# Reshaping a nanobody against a Rickettsiella DUF2750 protein

The target, a DUF2750 domain-containing protein from Rickettsiella: MIVKCNKIISPVTKEDLGDKSLWLVKGNKYVILALDWSSKDGIEAYIQTEHYKEPRFISLNGFEFISQMIPSSWAIKIQELGDEKIITMLPASWSHDGFFEDVENQELKAIELFNKEVEQIYREESII

The starting binder, a nanobody: QVQLVESGGGLVQAGDSLRVSCAGSGFDLSTYTIGWFRQAPGKEREFVASIRNTLFIFYADSVRGRFTISRDNAESMMYLQMNSLKPEDTAVYYCAAVGKDSVPAKPVEEVAYWGQGTQVTVSS

Backbone model:
Amino acid sequence: MIVKCNKIISPVTKEDLGDKSLWLVKGNKYVILALDWSSKDGIEAYIQTEHYKEPRFISLNGFEFISQMIPSSWAIKIQELGDEKIITMLPASWSHDGFFEDVENQELKAIELFNKEVEQIYREESII
Amino acid sequence: QVQLVESGGGLVQAGDSLRVSCAGSGFDLSTYTIGWFRQAPGKEREFVASIRNTLFIFYADSVRGRFTISRDNAESMMYLQMNSLKPEDTAVYYCAAVGKDSVPAKPVEEVAYWGQGTQVTVSS
Repeated sequence: MIVKCNKIISPVTKEDLGDKSLWLVKGNKYVILALDWSSKDGIEAYIQTEHYKEPRFISLNGFEFISQMIPSSWAIKIQELGDEKIITMLPASWSHDGFFEDVENQELKAIELFNKEVEQIYREESII
Repeated sequence: QVQLVESGGGLVQAGDSLRVSCAGSGFDLSTYTIGWFRQAPGKEREFVASIRNTLFIFYADSVRGRFTISRDNAESMMYLQMNSLKPEDTAVYYCAAVGKDSVPAKPVEEVAYWGQGTQVTVSS
């Protein structure tokens, strides 16, 4: 999946922030590595942004879908946090508790699994 | 109108446990990644822990294995369980709300809302 940033919308105020972002550039395209839906926040995407190698979740408000191709490695994880329902679509190898902490802490096997899935998603979108 | 209010700080001995809490009001806590930061006297405010959901929980190296972050979105509460406390853990502990796009919420500049802080003092 690929999205294009047409507007940078505040997830809180719902207003157009113009070009005021630490990690997004209007007009740029981003590859979706994981997709999150919550009953409270709507759709958020896990993408590699400007200025950071590590991906982060971004609201898709103000984005346009360029490719809607579902990565072949994705599985669905369903969570409930109080009265909020969360659906996460992400590579199955990432879906166990502590995986993203292990990546952050540079655990070798976690980094290998992370990079493998990123590379495969980019390859499926014909980027690499 | 957004408020984060910490509680449960205090004076404890090295090796003790303490639980600090954060109550959110004026907003939906579930729309944020929640974090704890701390500031020791004469030091910069530093990241301690953050939680988005069960897949996205992060700890600073200095607290990993000793501290546990959790949240209860239905009660608009967040918790930090601090075990095996050391004198180096003495600081003001701040609850923080960070946009869900800031995971892990390590840079202080990414925090949208701060609590007032609660003092934790660990004597040797």

The site spanned strands, loops and helices of the target. It offered acids such as Asp36, Glu44 and Glu101, the polar Gln79, and an aromatic patch of Tyr46, Phe57 and Phe100. The binder met it chiefly through CDR2, with support from CDR1, CDR3 and the framework.

Nothing here was measured: every structure and outcome was computed. Residues are numbered sequentially along each chain, not by an antibody scheme.

## Trial 1

We begin with Tyr32 to Trp in CDR1, plus Lys100 to Gln and Glu110 to Met in CDR3. The variant seemed, in prediction, to bind about as strongly as the starting design, which was kept.

Like tyrosine, Trp32 rested on the target's Val12. Gln100 gave up a salt bridge to the target's Asp41, while Met110 settled against its Trp23. New hydrogen bonds from the binder's Ser30 and Thr31 may have helped offset the loss.

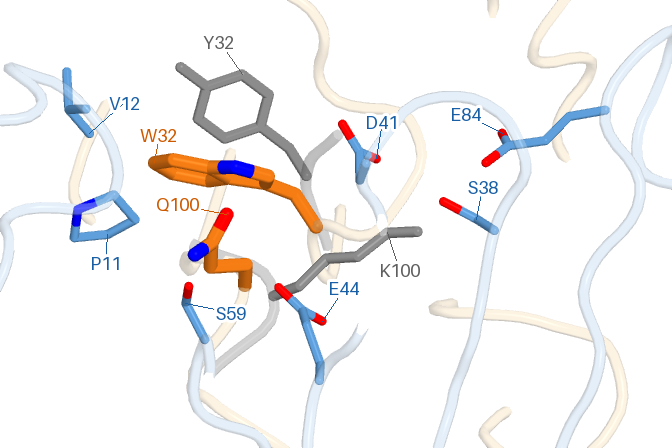
Lys100 to Gln and Tyr32 to Trp near the target's Val12, Asp41 and Glu44, with old side chains gray, new ones orange and target residues blue. Dashes in these pictures mark polar contacts in a single prediction; the text counts only contacts that most of the models share.

## Trial 2

Next came Thr31 to Phe and Tyr32 to Phe in CDR1, with Val103 to Pro in CDR3. Predicted affinity decreased, and the changes were dropped.

Phe31 still lay against the target's Asp41, but offered that acid no hydroxyl. Phe32 only grazed the target's Val12, while Pro103 moved onto its Arg56. No single change could be blamed.

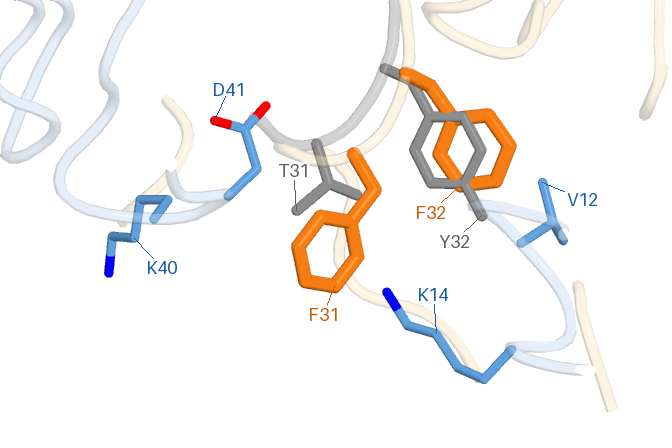
Thr31 to Phe and Tyr32 to Phe near the target's Val12, Lys40 and Asp41.

## Trial 3

Tyr32 to Met was tried alone. The modelled interaction lost strength against the starting design, which stayed.

Methionine still touched the target's Val12, but the binder's Thr31 left the target's Asp41, and the binder's Asp28 came close to that like charge. Despite new hydrogen bonds elsewhere, the loop may have sat less well without a ring at position 32.

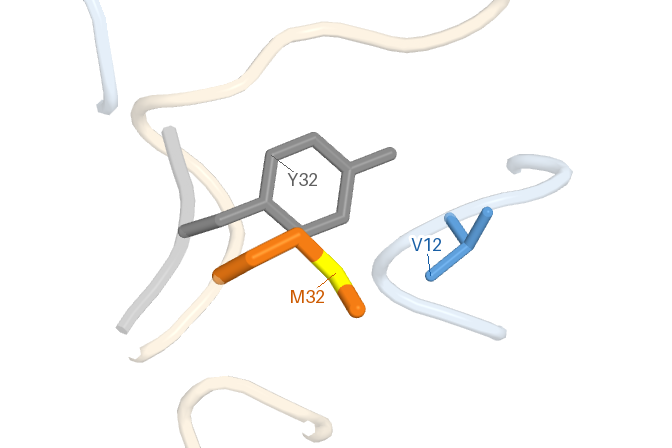
Tyr32 to Met beside the target's Val12.

## Trial 4

This trial combined Tyr32 to Ile, Thr54 to Arg and Val103 to Glu, one in each CDR. The prediction was for much looser binding, and all were discarded.

The variant could not be placed reliably, so its contacts were unknown. Thr54 had hydrogen-bonded to the target's Gln79, and a long arginine may not have fitted there, though the other changes could also have mattered.

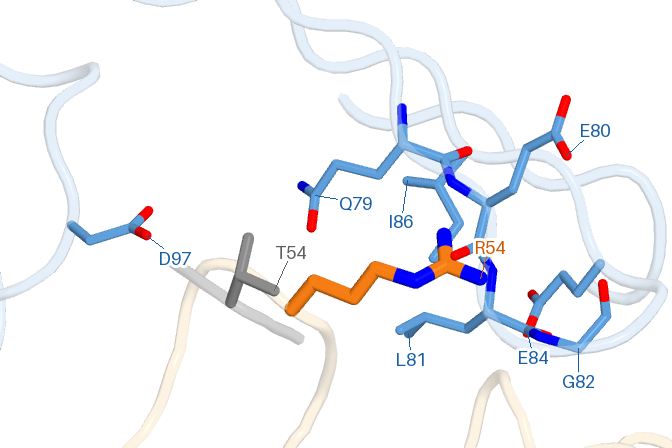
Thr54 to Arg, laid onto the earlier design's pose, near the target's Gln79, Leu81 and Asp97.

## Trial 5

Three CDR3 neighbours changed: Asp101 to Ser, Ser102 to Val and Val103 to Pro. There was reason to expect stronger binding, and this became the best design so far.

The contacts explained little. Ser101 only brushed the target's Phe57, Pro103 brushed its Arg56, and Val102 found no lasting partner. Perhaps shedding a charge or stiffening the loop helped.

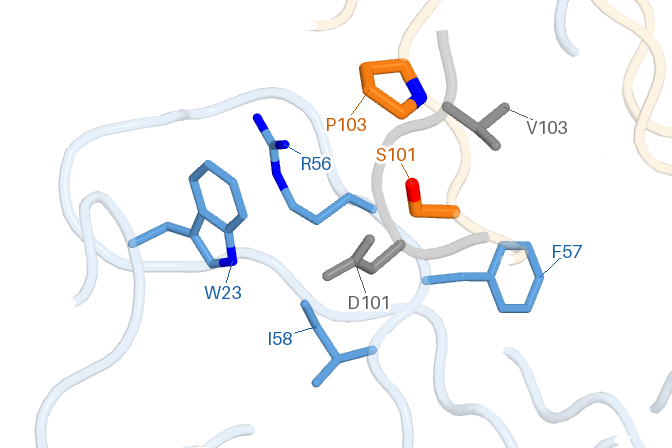
Asp101 to Ser and Val103 to Pro near the target's Trp23, Arg56 and Phe57.

## Trial 6

Ser30 to Ala in CDR1 came with Phe58 to Gly in CDR2 and Glu110 to Asp in CDR3. The variant was predicted to bind far less strongly than the best design so far and was set aside.

No dependable pose emerged. Ser30 and Glu110 had been peripheral, whereas Phe58 had covered the target's Phe100, Glu101 and Glu104. Removing that ring was the likeliest cause, though it was not tested alone.

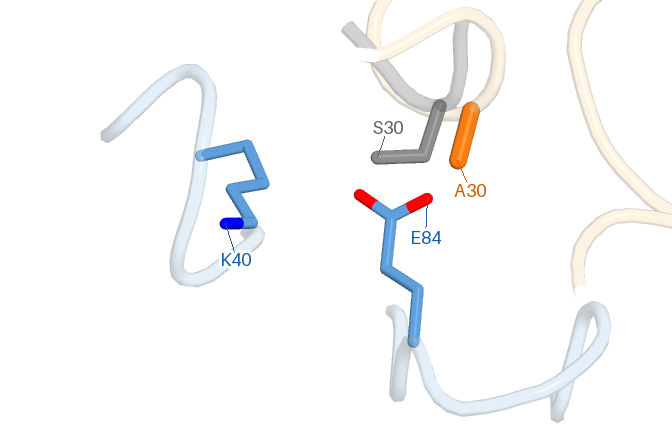
Ser30 to Ala, laid onto the earlier design's pose, near the target's Lys40 and Glu84.

## Trial 7

CDR2 received Asn53 to Leu, Leu55 to Lys and Tyr59 to Asn. Computed affinity fell sharply, and none was retained.

The binder's placement became uncertain. Asn53 had leaned on the target's Gln79, Leu55 on its Lys77, Thr88 and Ser95, and Tyr59 on its Glu101. Any of these fits could have been spoiled.

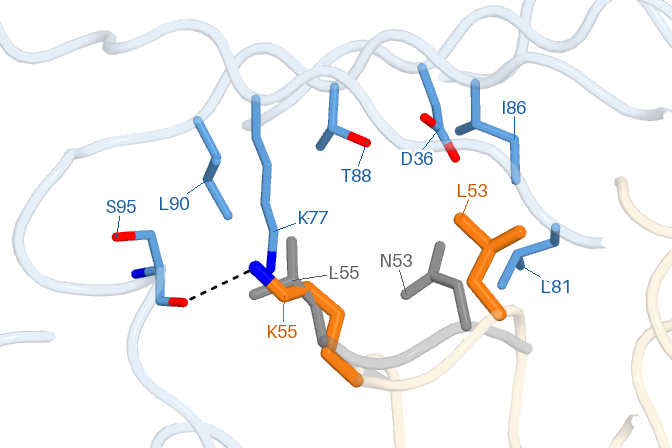
Leu55 to Lys and Asn53 to Leu near the target's Asp36, Lys77, Thr88 and Ser95.

## Trial 8

Thr54 to Ile and Phe56 to Trp in CDR2 joined Ser101 back to Asp in CDR3. The predicted interaction lost a great deal of strength, so the best design so far stood.

Ile54 kept the backbone hydrogen bond to the target's Gln79 but lost the side-chain one. Trp56 held the target's Phe57 and Phe100 but traded Tyr46 for Thr88, suggesting a poorer fit for the larger ring. Asp101 gained a backbone hydrogen bond to the target's Arg56, evidently too little to compensate.

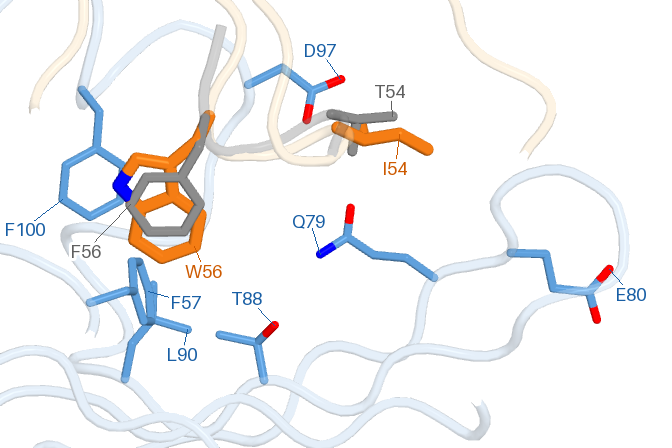
Phe56 to Trp and Thr54 to Ile near the target's Phe57, Gln79, Thr88 and Phe100.

## Trial 9

Arg52 to Ser and Tyr59 to Val, both in CDR2, were tried together. They were expected to leave the binder holding on far less tightly, and were dropped.

There was no trustworthy pose to inspect. Arg52 had formed salt bridges with the target's Asp36 and Glu44 while lying against its Phe57. Serine has neither that charge nor that reach, but valine also removed a ring.

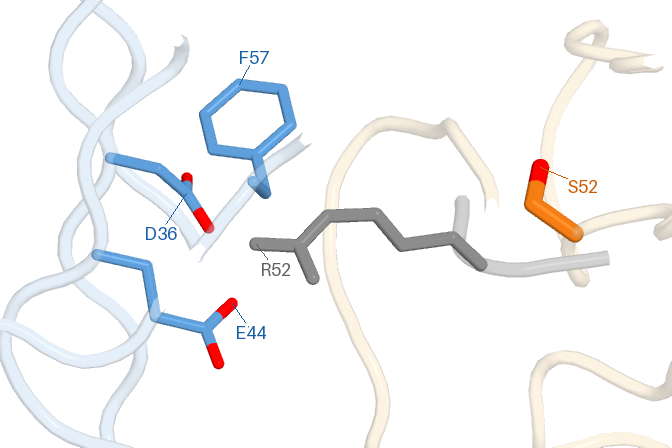
Arg52 to Ser near the target's Asp36, Glu44 and Phe57.

## Trial 10

Tyr59 to Glu was made by itself. There was reason to expect much weaker binding, and tyrosine stayed.

The complex could not be modelled with confidence. Tyr59 had both a backbone hydrogen bond and packing with the target's Glu101. Glutamate keeps the backbone, so the lost ring probably mattered, perhaps compounded by repulsion between the acids.

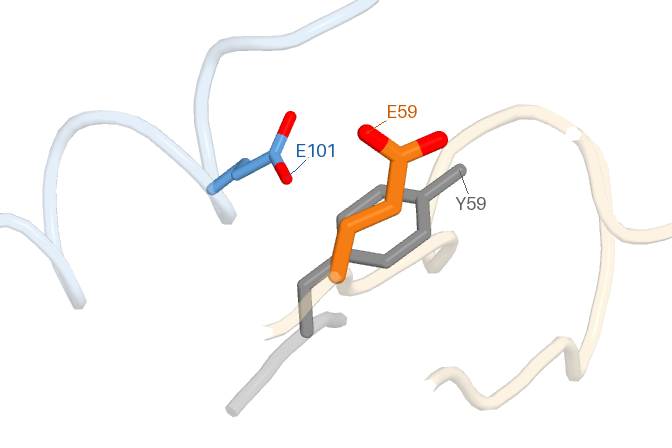
Tyr59 to Glu beside the target's Glu101.

## Trial 11

Asp28 to Pro in CDR1 accompanied Thr54 to Ser and Tyr59 to Gly in CDR2. The variant seemed, by computation, to bind far less strongly and was not pursued.

Its pose was unresolved. Proline could not replace Asp28's salt bridge to the target's Lys40, and glycine left no ring against the target's Glu101. Serine at least preserved a hydroxyl for the target's Gln79.

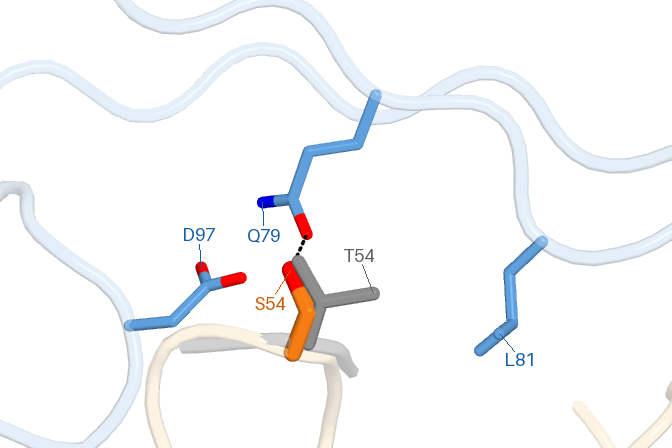
Thr54 to Ser near the target's Gln79, Leu81 and Asp97.

## Trial 12

Glu110 to Lys reversed a charge in CDR3. Predicted affinity dropped steeply, and glutamate was kept.

No reliable pose was found, and Glu110's faint contact with the target's Trp23 hardly explained that. The target's Arg56 lay nearby, however, and may have repelled lysine. That would fit the apparent tolerance of neutral methionine in trial 1.

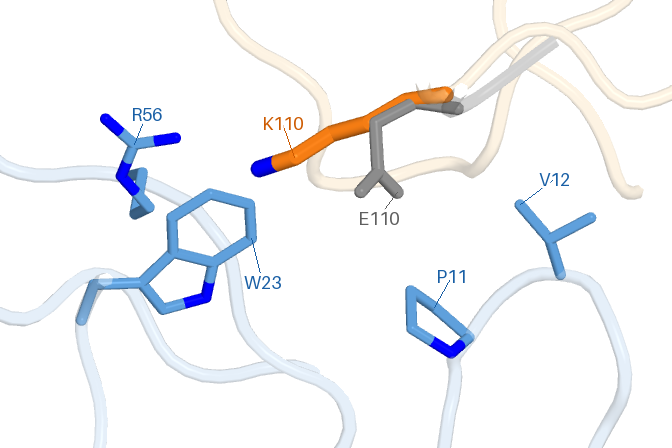
Glu110 to Lys, laid onto the earlier design's pose, near the target's Trp23 and Arg56.

## Trial 13

Pro107 to Lys was another lone CDR3 change. The modelled interaction kept roughly the same strength, and the change was not adopted.

Neither side chain held the target steadily, which probably explained the tolerance. The binder's Pro103 met the target's Phe57, and its Lys106 paired with the target's Glu104, without evident net benefit.

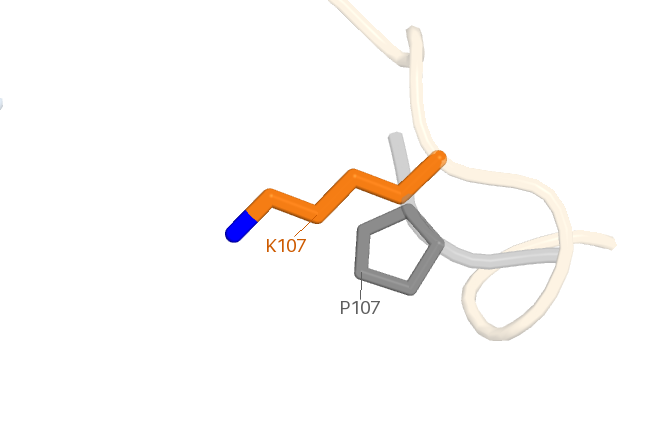
Pro107 to Lys, with the old binder laid onto the new pose and no target residue close enough to draw.

## Trial 14

Arg52 to Trp was tested alone in CDR2. The binder was predicted to hold far less tightly, so arginine remained.

No convincing arrangement emerged. Tryptophan is large but, like the serine tried earlier, cannot form salt bridges with the target's Asp36 and Glu44. Positive charge therefore seemed important here.

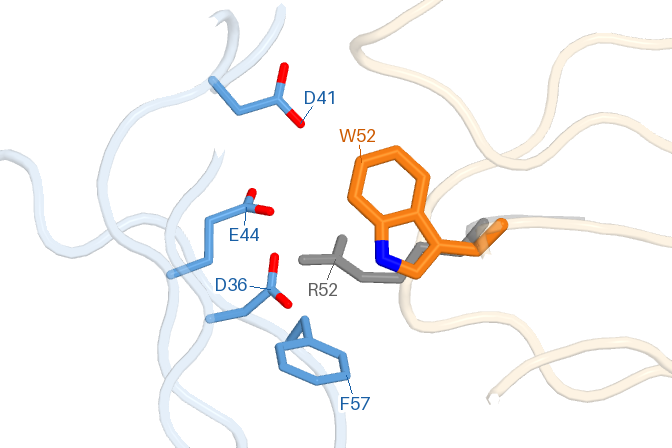
Arg52 to Trp near the target's Asp36, Asp41, Glu44 and Phe57.

## Trial 15

Ser30 to Val in CDR1 was paired with Thr54 to Phe in CDR2. There was reason to expect far weaker binding, and both were discarded.

The pose was again doubtful. Ser30 had only skimmed the target, whereas phenylalanine replaced a hydroxyl bonded to the target's Gln79 with a bulky ring. That made position 54 the likelier, though unproven, cause.

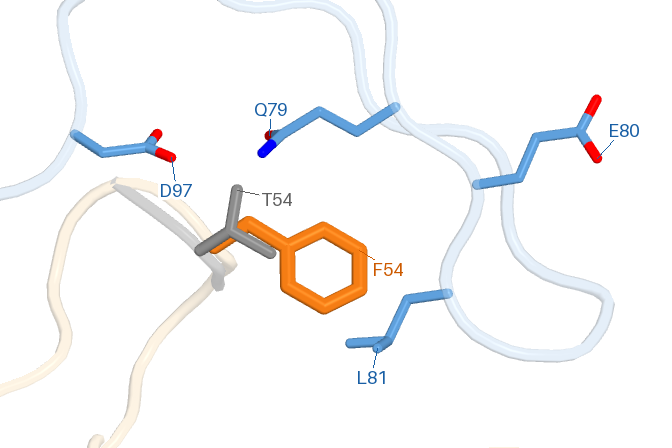
Thr54 to Phe near the target's Gln79, Glu80, Leu81 and Asp97.

## Trial 16

CDR1 took two trims, Thr31 to Ser and Ile34 to Val. The variant was predicted to bind more strongly and became the best design so far.

Thr31 had rested on the target's Lys40, whereas Ser31 merely grazed its Asp41. Position 34 had no steady contact either way. The benefit may have been indirect: the binder's Ser101 gained contacts with the target's Trp23 and Arg56, although the binder's Lys100 lost its salt bridge to Asp41.

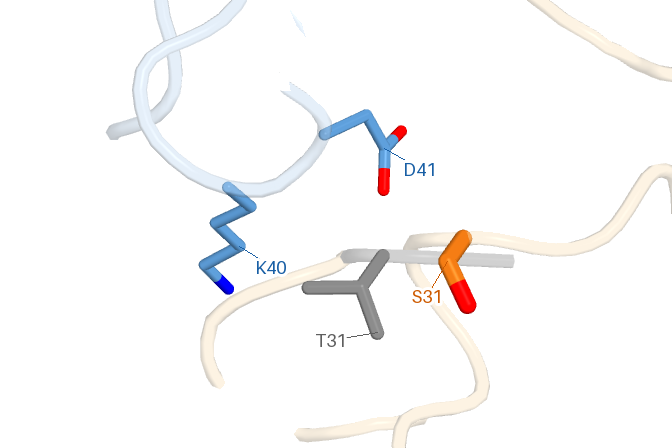
Thr31 to Ser near the target's Lys40 and Asp41.

## Trial 17

Leu55 to Lys returned, this time alone. Computed affinity decreased greatly, and leucine stayed.

The variant had no credible pose. Leu55 had nestled among the target's Lys77, Gln79, Thr88, Ser95 and Phe100. Burying a positive charge there, beside another lysine, was probably costly, and may also have contributed in trial 7.

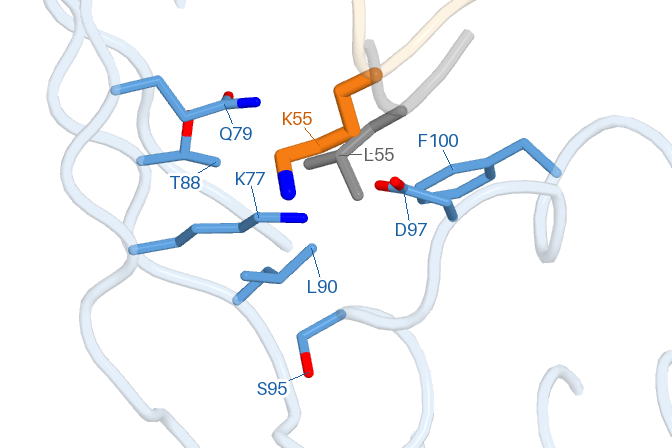
Leu55 to Lys near the target's Lys77, Gln79, Thr88 and Phe100.

## Trial 18

Pro104 to Ile changed CDR3. The predicted interaction gained strength over the best design so far, and the change was kept.

Proline had no lasting contact, but isoleucine lay against the target's Glu104. The binder's Ser101 exchanged its hydrogen bond to the target's Arg56 for a backbone-to-backbone bond with Phe57. The binder's Asp28 and Lys100 regained salt bridges to the target's Lys40 and Asp41, respectively. Removing proline may have let the loop settle.

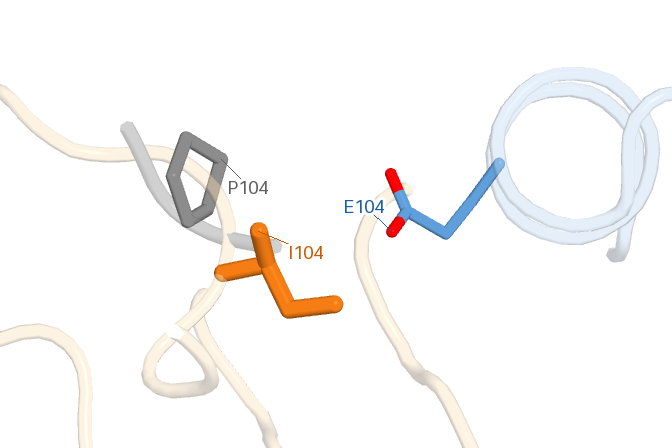
Pro104 to Ile beside the target's Glu104.

## What this target wants

The overall best design came from trial 18: QVQLVESGGGLVQAGDSLRVSCAGSGFDLSSYTVGWFRQAPGKEREFVASIRNTLFIFYADSVRGRFTISRDNAESMMYLQMNSLKPEDTAVYYCAAVGKSVPIAKPVEEVAYWGQGTQVTVSS

It carried Thr31 to Ser, Ile34 to Val, Asp101 to Ser, Ser102 to Val, Val103 to Pro and Pro104 to Ile. It had a confidently modelled interface and was predicted to bind far more strongly than the start.

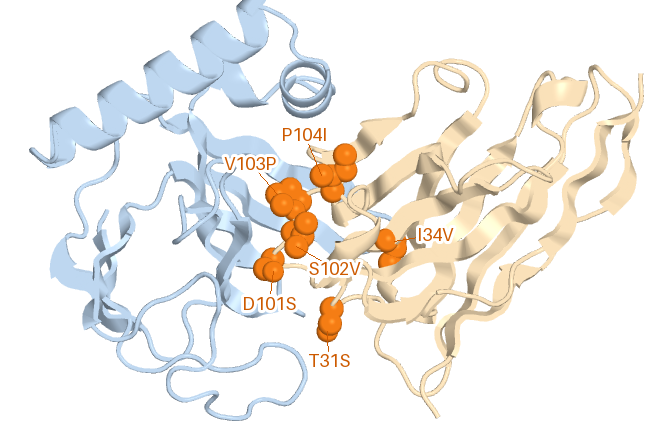
The final complex, with the target pale blue, the binder pale orange and side chains that differ from the start as orange spheres.

The predictions favored preserving CDR2. Single changes argued for positive Arg52 against the target's Asp36 and Glu44, hydrophobic Leu55 in the pocket beside its Lys77, and aromatic Tyr59 at its Glu101. Combined changes suggested, less firmly, keeping the binder's small, polar Thr54 at the target's Gln79, and the binder's Phe56 and Phe58 around the target's Phe100.

Around this core, the preferred model paired charges: the binder's Asp28, Arg64, Lys100, Lys106 and Glu110 with the target's Lys40, Glu101, Asp41, Glu104 and Arg56, respectively. The predicted gains came from a slimmer CDR1 and an uncharged CDR3 stretch at positions 101 to 104, where only Ile104 earned individual credit. The predictions advised against methionine at binder position 32, losing the charge at 52, lysine at 55 or 110, and glutamate at 59.